Interviewer: The target is a DUF6966 domain-containing protein from Enterobacterales: MAAAMINEVKRVLKEVINLLLDNGELPWARYFDKCLRQLDDDYHEGIYNIRTAYGGMGSFNDLVLHSNGHALIKENQRLEQLRKELYKVTS

The starting nanobody, numbered sequentially along its chain, is: EVQLVESGGGLVQPGGSLRLSCAASGFTFSNYHMSWVRQAPGKGLEWIGTIFILGDTKYNPSLKSLVTISRDNSKNTLYLQMNSLRAEDTATYYCAAGRYFSSRSPLEELQYWGQGTTVTVSS

A model of the two together, with the target as the first chain:
Amino acid sequence: MAAAMINEVKRVLKEVINLLLDNGELPWARYFDKCLRQLDDDYHEGIYNIRTAYGGMGSFNDLVLHSNGHALIKENQRLEQLRKELYKVTS
Amino acid sequence: EVQLVESGGGLVQPGGSLRLSCAASGFTFSNYHMSWVRQAPGKGLEWIGTIFILGDTKYNPSLKSLVTISRDNSKNTLYLQMNSLRAEDTATYYCAAGRYFSSRSPLEELQYWGQGTTVTVSS
């Protein structure tokens, strides 16, 4: 059912957004927030835009979370998990 | 400690206008969608509208022509401008904040709430 699929995508996307906001990655957080809101209006468009984030050098795939110039271990482990999960649920 | 404090309520005549403010503290204001919600005496909560992190807005269709929501991130303040007020607009008006928004259920994602400010529209 489309409602069950959209709820699962939203769940994962919210976790992505929350992690990004908490770690100061505002541009990506804003991008995914727009995608999250778009899922209610046009599911296919929302999914397309989420998947677009995974393209190319410097994309969401290459993102590393930092604090004070140092990579954050736990947060980046969580990001990697969420990055994979988000890709899977949007396939 | 998160605080949302509404102000600007009071008595206004029908046809009048009123501007409400909401002062926010204890969280990163610019990272939250901000909403106005009202509750008329004896009635349920009614979502008025939401201003998003990017500054775009969405309104309850029944109120869209009467209200304007704005925010000033430099002052951590949310505003509600109301025009052409009617007796039916008498209510307690609440400021609320959330990291997410659901168009199906606009109140569902609201995490923080103010105590409200009362607006009375009466001759």

Designer: Every structure and binding effect we discuss is a computed prediction, not a measurement.

Interviewer: What is the predicted consequence of the binder edit F52S for target engagement?

Designer: Probably weaker engagement, so the parent sequence, our best design so far, stays. The binder's Phe52, in CDR2, rests against the target's Arg37. With serine there, the binder has no reliable placement to inspect. A flat ring pairs well with arginine's flat, charged end, and serine is presumably too small to replace it.

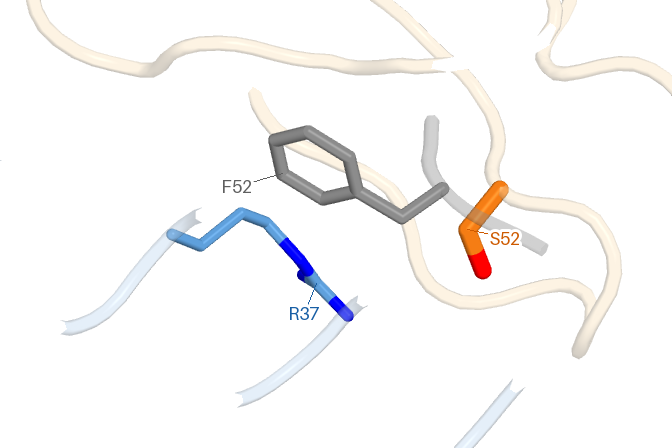
F52S beside the target's Arg37, with the old side chain gray, the new one orange and target residues blue. Throughout, dashed lines are the polar contacts of just the one model drawn; the text goes by what most predictions agree on, which may be fewer bonds.

Interviewer: Is Y100G expected to strengthen the binder's hold?

Designer: No, predicted binding gets far weaker, and the edit is dropped. Tyr100, in CDR3, lies against the target's Lys14, Ile17 and Leu36 and hydrogen-bonds to the Lys14 backbone. The glycine design gives no dependable picture of the complex, but removing the side chain likely leaves that largely nonpolar patch uncovered.

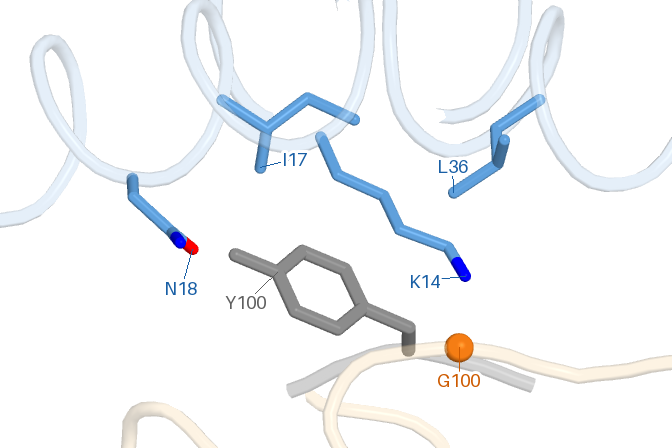
Y100G with the target's Lys14, Ile17, Asn18 and Leu36.

Interviewer: Does the S103R design lose predicted affinity?

Designer: Yes, computed affinity falls, so serine stays. The binder's Ser103, in CDR3, hydrogen-bonds to the target's Asp40 through both backbone and side chain. Arginine might seem a natural partner for an aspartate, but this design's binding geometry is uncertain. Perhaps the long side chain cannot fit where serine does.

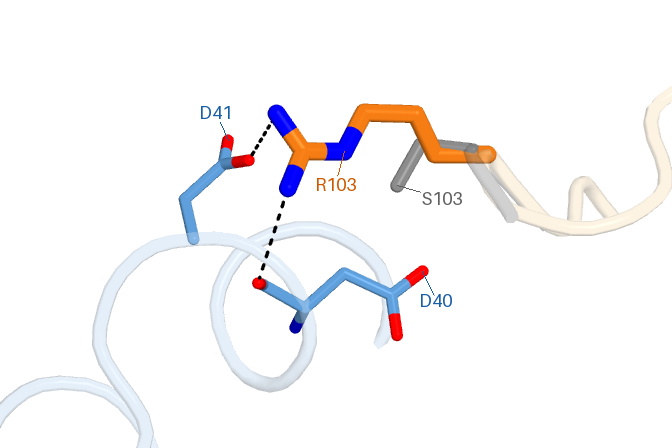
S103R near the target's Asp40 and Asp41.

Interviewer: True or false: Y100F would cost some predicted binding.

Designer: False; it gains a great deal of predicted binding and becomes the parent sequence. Removing the hydroxyl ends the hydrogen bond to the target's Lys14 backbone, but the ring still meets Lys14, Ile17 and Leu36, and now Asn18. Nearby, the target's Asp40 trades a hydrogen bond with the binder's Ser103 for one with Ser102. The ring may settle better without a hydroxyl to accommodate.

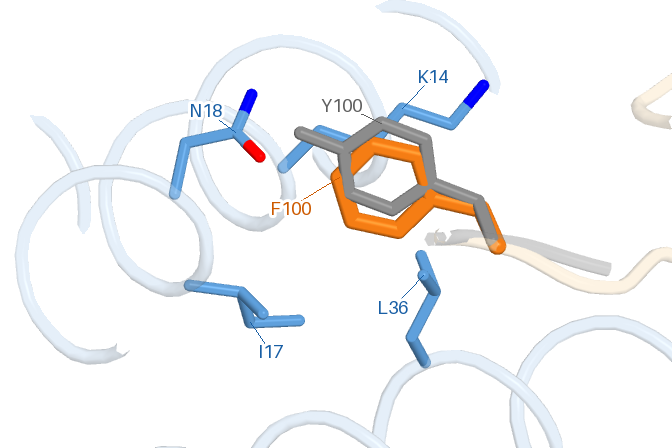
Y100F among the target's Lys14, Ile17, Asn18 and Leu36.

Interviewer: In which direction does L54Q push modelled binding?

Designer: Upward in the prediction, so it joins Y100F in the parent sequence. Before the edit, Leu54 in CDR2 leans on the target's Arg30. Glutamine keeps that contact, lies against Lys34 too, and hydrogen-bonds to the Arg30 backbone. Its amide seems better suited to this polar stretch of helix than leucine's hydrocarbon tip.

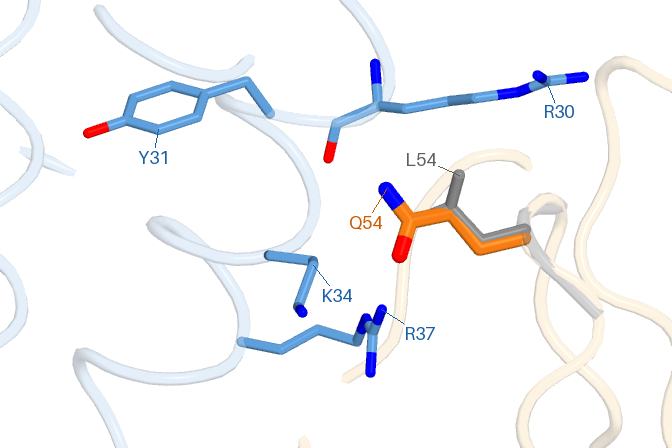
L54Q with the target's Arg30, Tyr31, Lys34 and Arg37.

Interviewer: What do you predict F101T does to engagement?

Designer: Probably much weaker engagement, so the edit is left behind. Phe101, in CDR3, sits against the target's Arg37, which threonine only grazes. The binder's Ser102 and Arg104 also lose their contacts with the target's Asp40, suggesting that the ring both covers the arginine and supports the neighbouring part of the loop.

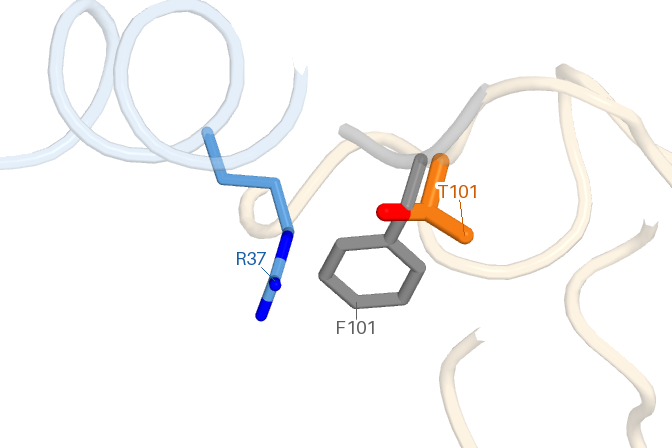
F101T beside the target's Arg37.

Interviewer: Does F52Y strengthen the computed hold on the target?

Designer: No, predicted binding stays roughly where it is, and the parent sequence keeps phenylalanine. Either ring rests on the target's Arg37, although with tyrosine the binder's Asp56 loses its salt bridge to that arginine. The added hydroxyl appears tolerated, with no net benefit.

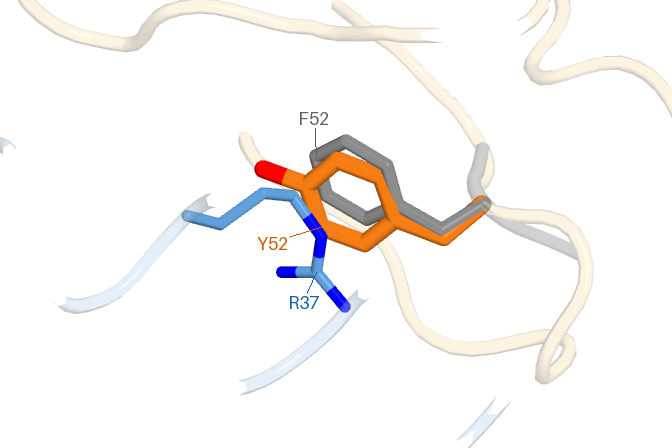
F52Y next to the target's Arg37.

Interviewer: Is the S103G design predicted to lose affinity?

Designer: Yes, modelled affinity is lost, and serine remains. In this parent sequence, Ser103 hydrogen-bonds to the target's Asp41 and, through its backbone, to Asp40. Glycine scarcely reaches Asp40. The binder's Ser102 and Arg104 also let go of that aspartate, and its Gln54 leaves the target's Lys34. Serine may supply a small polar group while keeping the loop less flexible than glycine does.

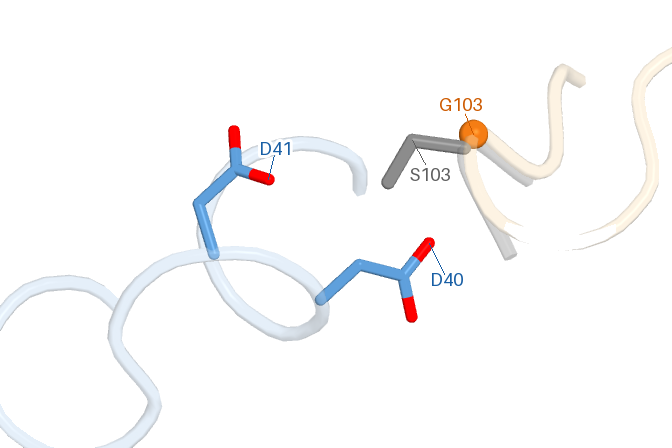
S103G near the target's Asp40 and Asp41.

Interviewer: True or false: F52S, now alongside Y100F and L54Q, would cost predicted binding.

Designer: True, binding is predicted to drop here too, so Phe52 stays. Serine makes only glancing contact with the target's Arg37, and the binder's Phe101 comes off that residue. The binder's Gln54 and Ser103 also lose contacts with the target's Lys34 and Asp41, respectively. The ring at 52 may help position Arg37 between CDR2 and CDR3.

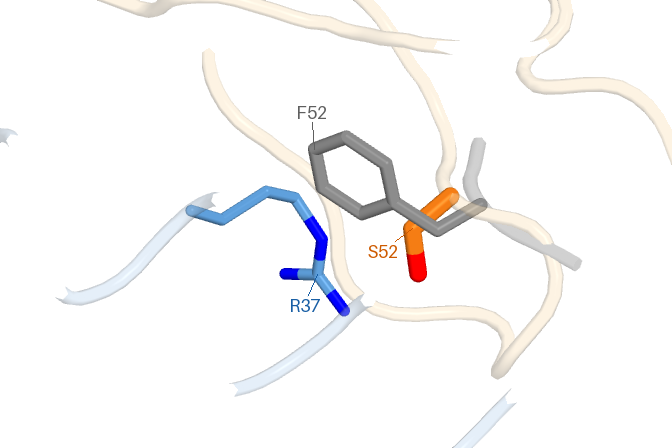
F52S with the target's Arg37.

Interviewer: Which way does F100H move predicted binding?

Designer: Hardly anywhere; computed binding stays about level, and Phe100 is retained. Histidine still sits against the target's Lys14, Ile17 and Leu36, and forms a hydrogen bond with Asn18 where phenylalanine simply touches it. This suggests that a compact, flat ring can serve here even when it is somewhat polar.

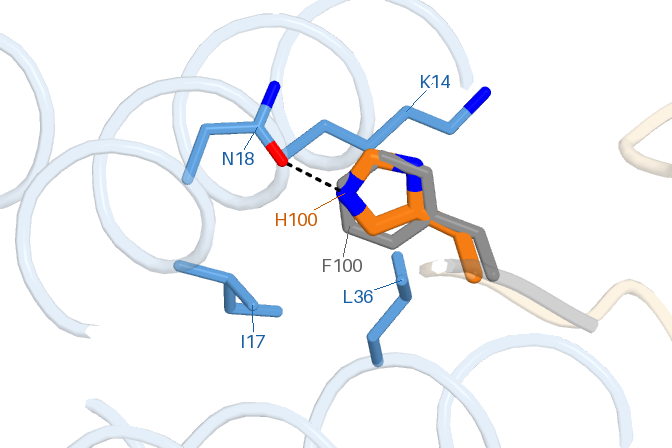
F100H among the target's Lys14, Ile17, Asn18 and Leu36.

Interviewer: Predict the consequence of R99W for target engagement.

Designer: Weaker engagement is expected, so the parent sequence is unchanged. Arg99, in CDR3, hydrogen-bonds to the target's Asn18, lies along Leu21 and forms a salt bridge with Asp22. Tryptophan preserves the Asn18 and Leu21 contacts but has no charge for Asp22. The binder's Asn31 also leaves Leu21, and its Gln54 stops packing against the target's Arg30 and Lys34, so the missing charge may be only part of the cost.

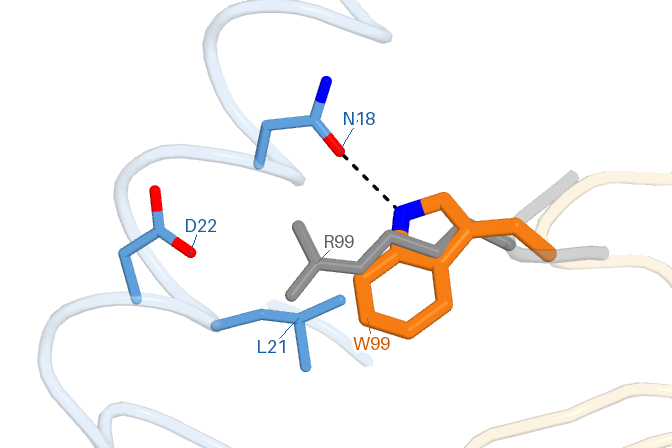
R99W with the target's Asn18, Leu21 and Asp22.

Interviewer: Does F52D tighten the binder's modelled grip?

Designer: No, predicted binding gets far weaker, and the edit is set aside. Aspartate replaces the ring's packing with a salt bridge to the target's Arg37. Meanwhile, the binder's Asp56 loses its own bridge to Arg37, Phe101 no longer rests there, and Ser103 loses its backbone bond to the target's Asp40. The new charge pair seems merely to displace an existing one while sacrificing aromatic contact.

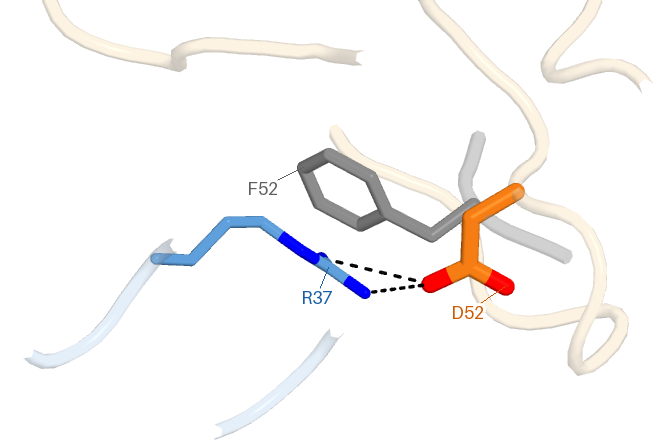
F52D beside the target's Arg37.

Interviewer: Does the F52W design lose computed affinity?

Designer: Yes, the predicted loss is large, so phenylalanine stays. Tryptophan still lies against the target's Arg37, but the binder's Phe101 loses that contact, and its Gln54 parts from the target's Lys34. Since tyrosine is tolerated, the likely problem is the wider double ring crowding its neighbours.

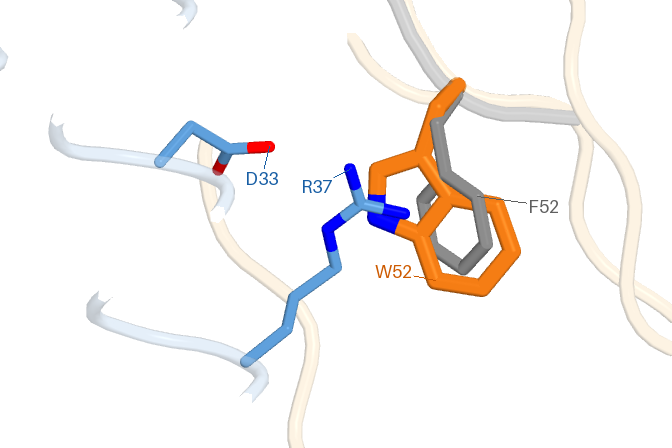
F52W near the target's Asp33 and Arg37.

Interviewer: True or false: F100Q is expected to cost some binding.

Designer: True, much of the predicted binding is lost, and the edit is not kept. Phe100 nestles among the target's Lys14, Ile17, Asn18 and Leu36, whereas the glutamine design cannot be placed with any certainty. Histidine is also polar and is tolerated, so the missing ring is a likelier cause than polarity alone.

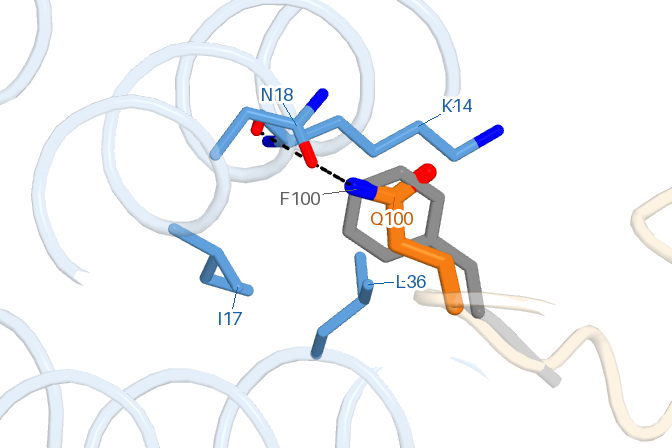
F100Q with the target's Lys14, Ile17, Asn18 and Leu36.

Interviewer: In which direction does H33K push computed binding?

Designer: Sharply downward in the prediction, so histidine remains. The binder's His33, in CDR1, hydrogen-bonds to the target's Asp33. Lysine makes a salt bridge instead, but the binder's Gln54 loses its bond to the target's Arg30 backbone and its contact with Lys34. The longer, charged side chain may disturb CDR2's fit, or pay more for shedding water than the bridge returns.

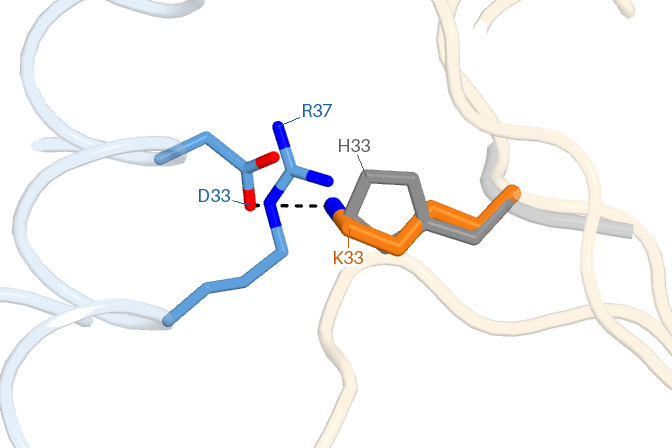
H33K beside the target's Asp33 and Arg37.

Interviewer: What is the predicted consequence of I53F for engagement?

Designer: Probably stronger engagement, and the edit enters the parent sequence. Ile53, in CDR2, touches the target's Arg30, while phenylalanine reaches both Arg30 and Asp33. The broader ring plausibly covers more of the helix surface.

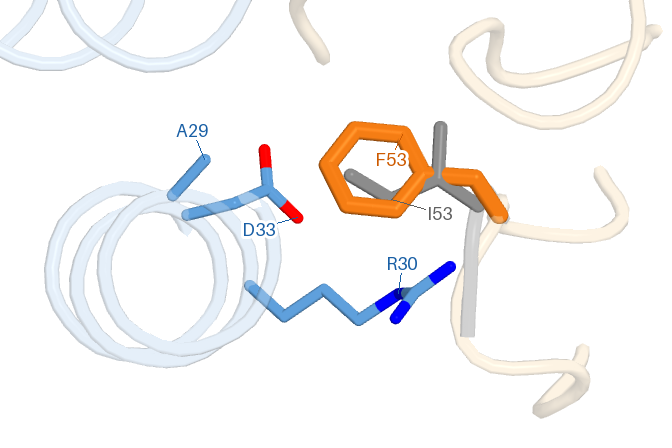
I53F with the target's Ala29, Arg30 and Asp33.

Interviewer: Which design ranks best overall?

Designer: The one carrying I53F, L54Q and Y100F, which is predicted to bind far better than the start, with a confidently modelled interface: EVQLVESGGGLVQPGGSLRLSCAASGFTFSNYHMSWVRQAPGKGLEWIGTIFFQGDTKYNPSLKSLVTISRDNSKNTLYLQMNSLRAEDTATYYCAAGRFFSSRSPLEELQYWGQGTTVTVSS

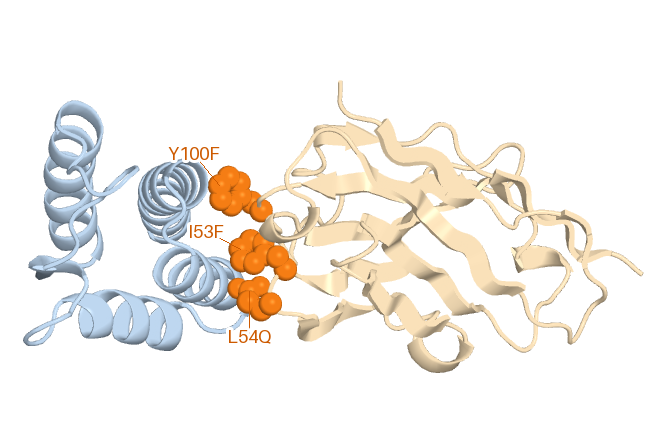
The whole final complex, with the target pale blue, the binder pale orange and the side chains that differ from the start as orange spheres.

Interviewer: What does this target want from a binder?

Designer: The predictions favor a compact ring at binder position 100, phenylalanine or histidine, against the target's Lys14, Ile17, Asn18 and Leu36. Around the target's Arg37, they favor phenylalanine at 101 and phenylalanine or tyrosine at 52. The binder's Phe53 and Gln54 suit the helix around the target's Arg30, one offering a broad surface and the other hydrogen bonds. For the target's acidic residues, the preferred binder partners are Arg99 for Asp22, His33 for Asp33, and Ser103 for Asp40 and Asp41.

They disfavor glycine, glutamine or tyrosine at 100, threonine at 101, and serine, aspartate or tryptophan at 52. The same goes for tryptophan at 99, lysine at 33, and arginine or glycine at 103. Across these designs, the predictions favor a side chain that fits with its neighbours over one that adds a salt bridge at their expense.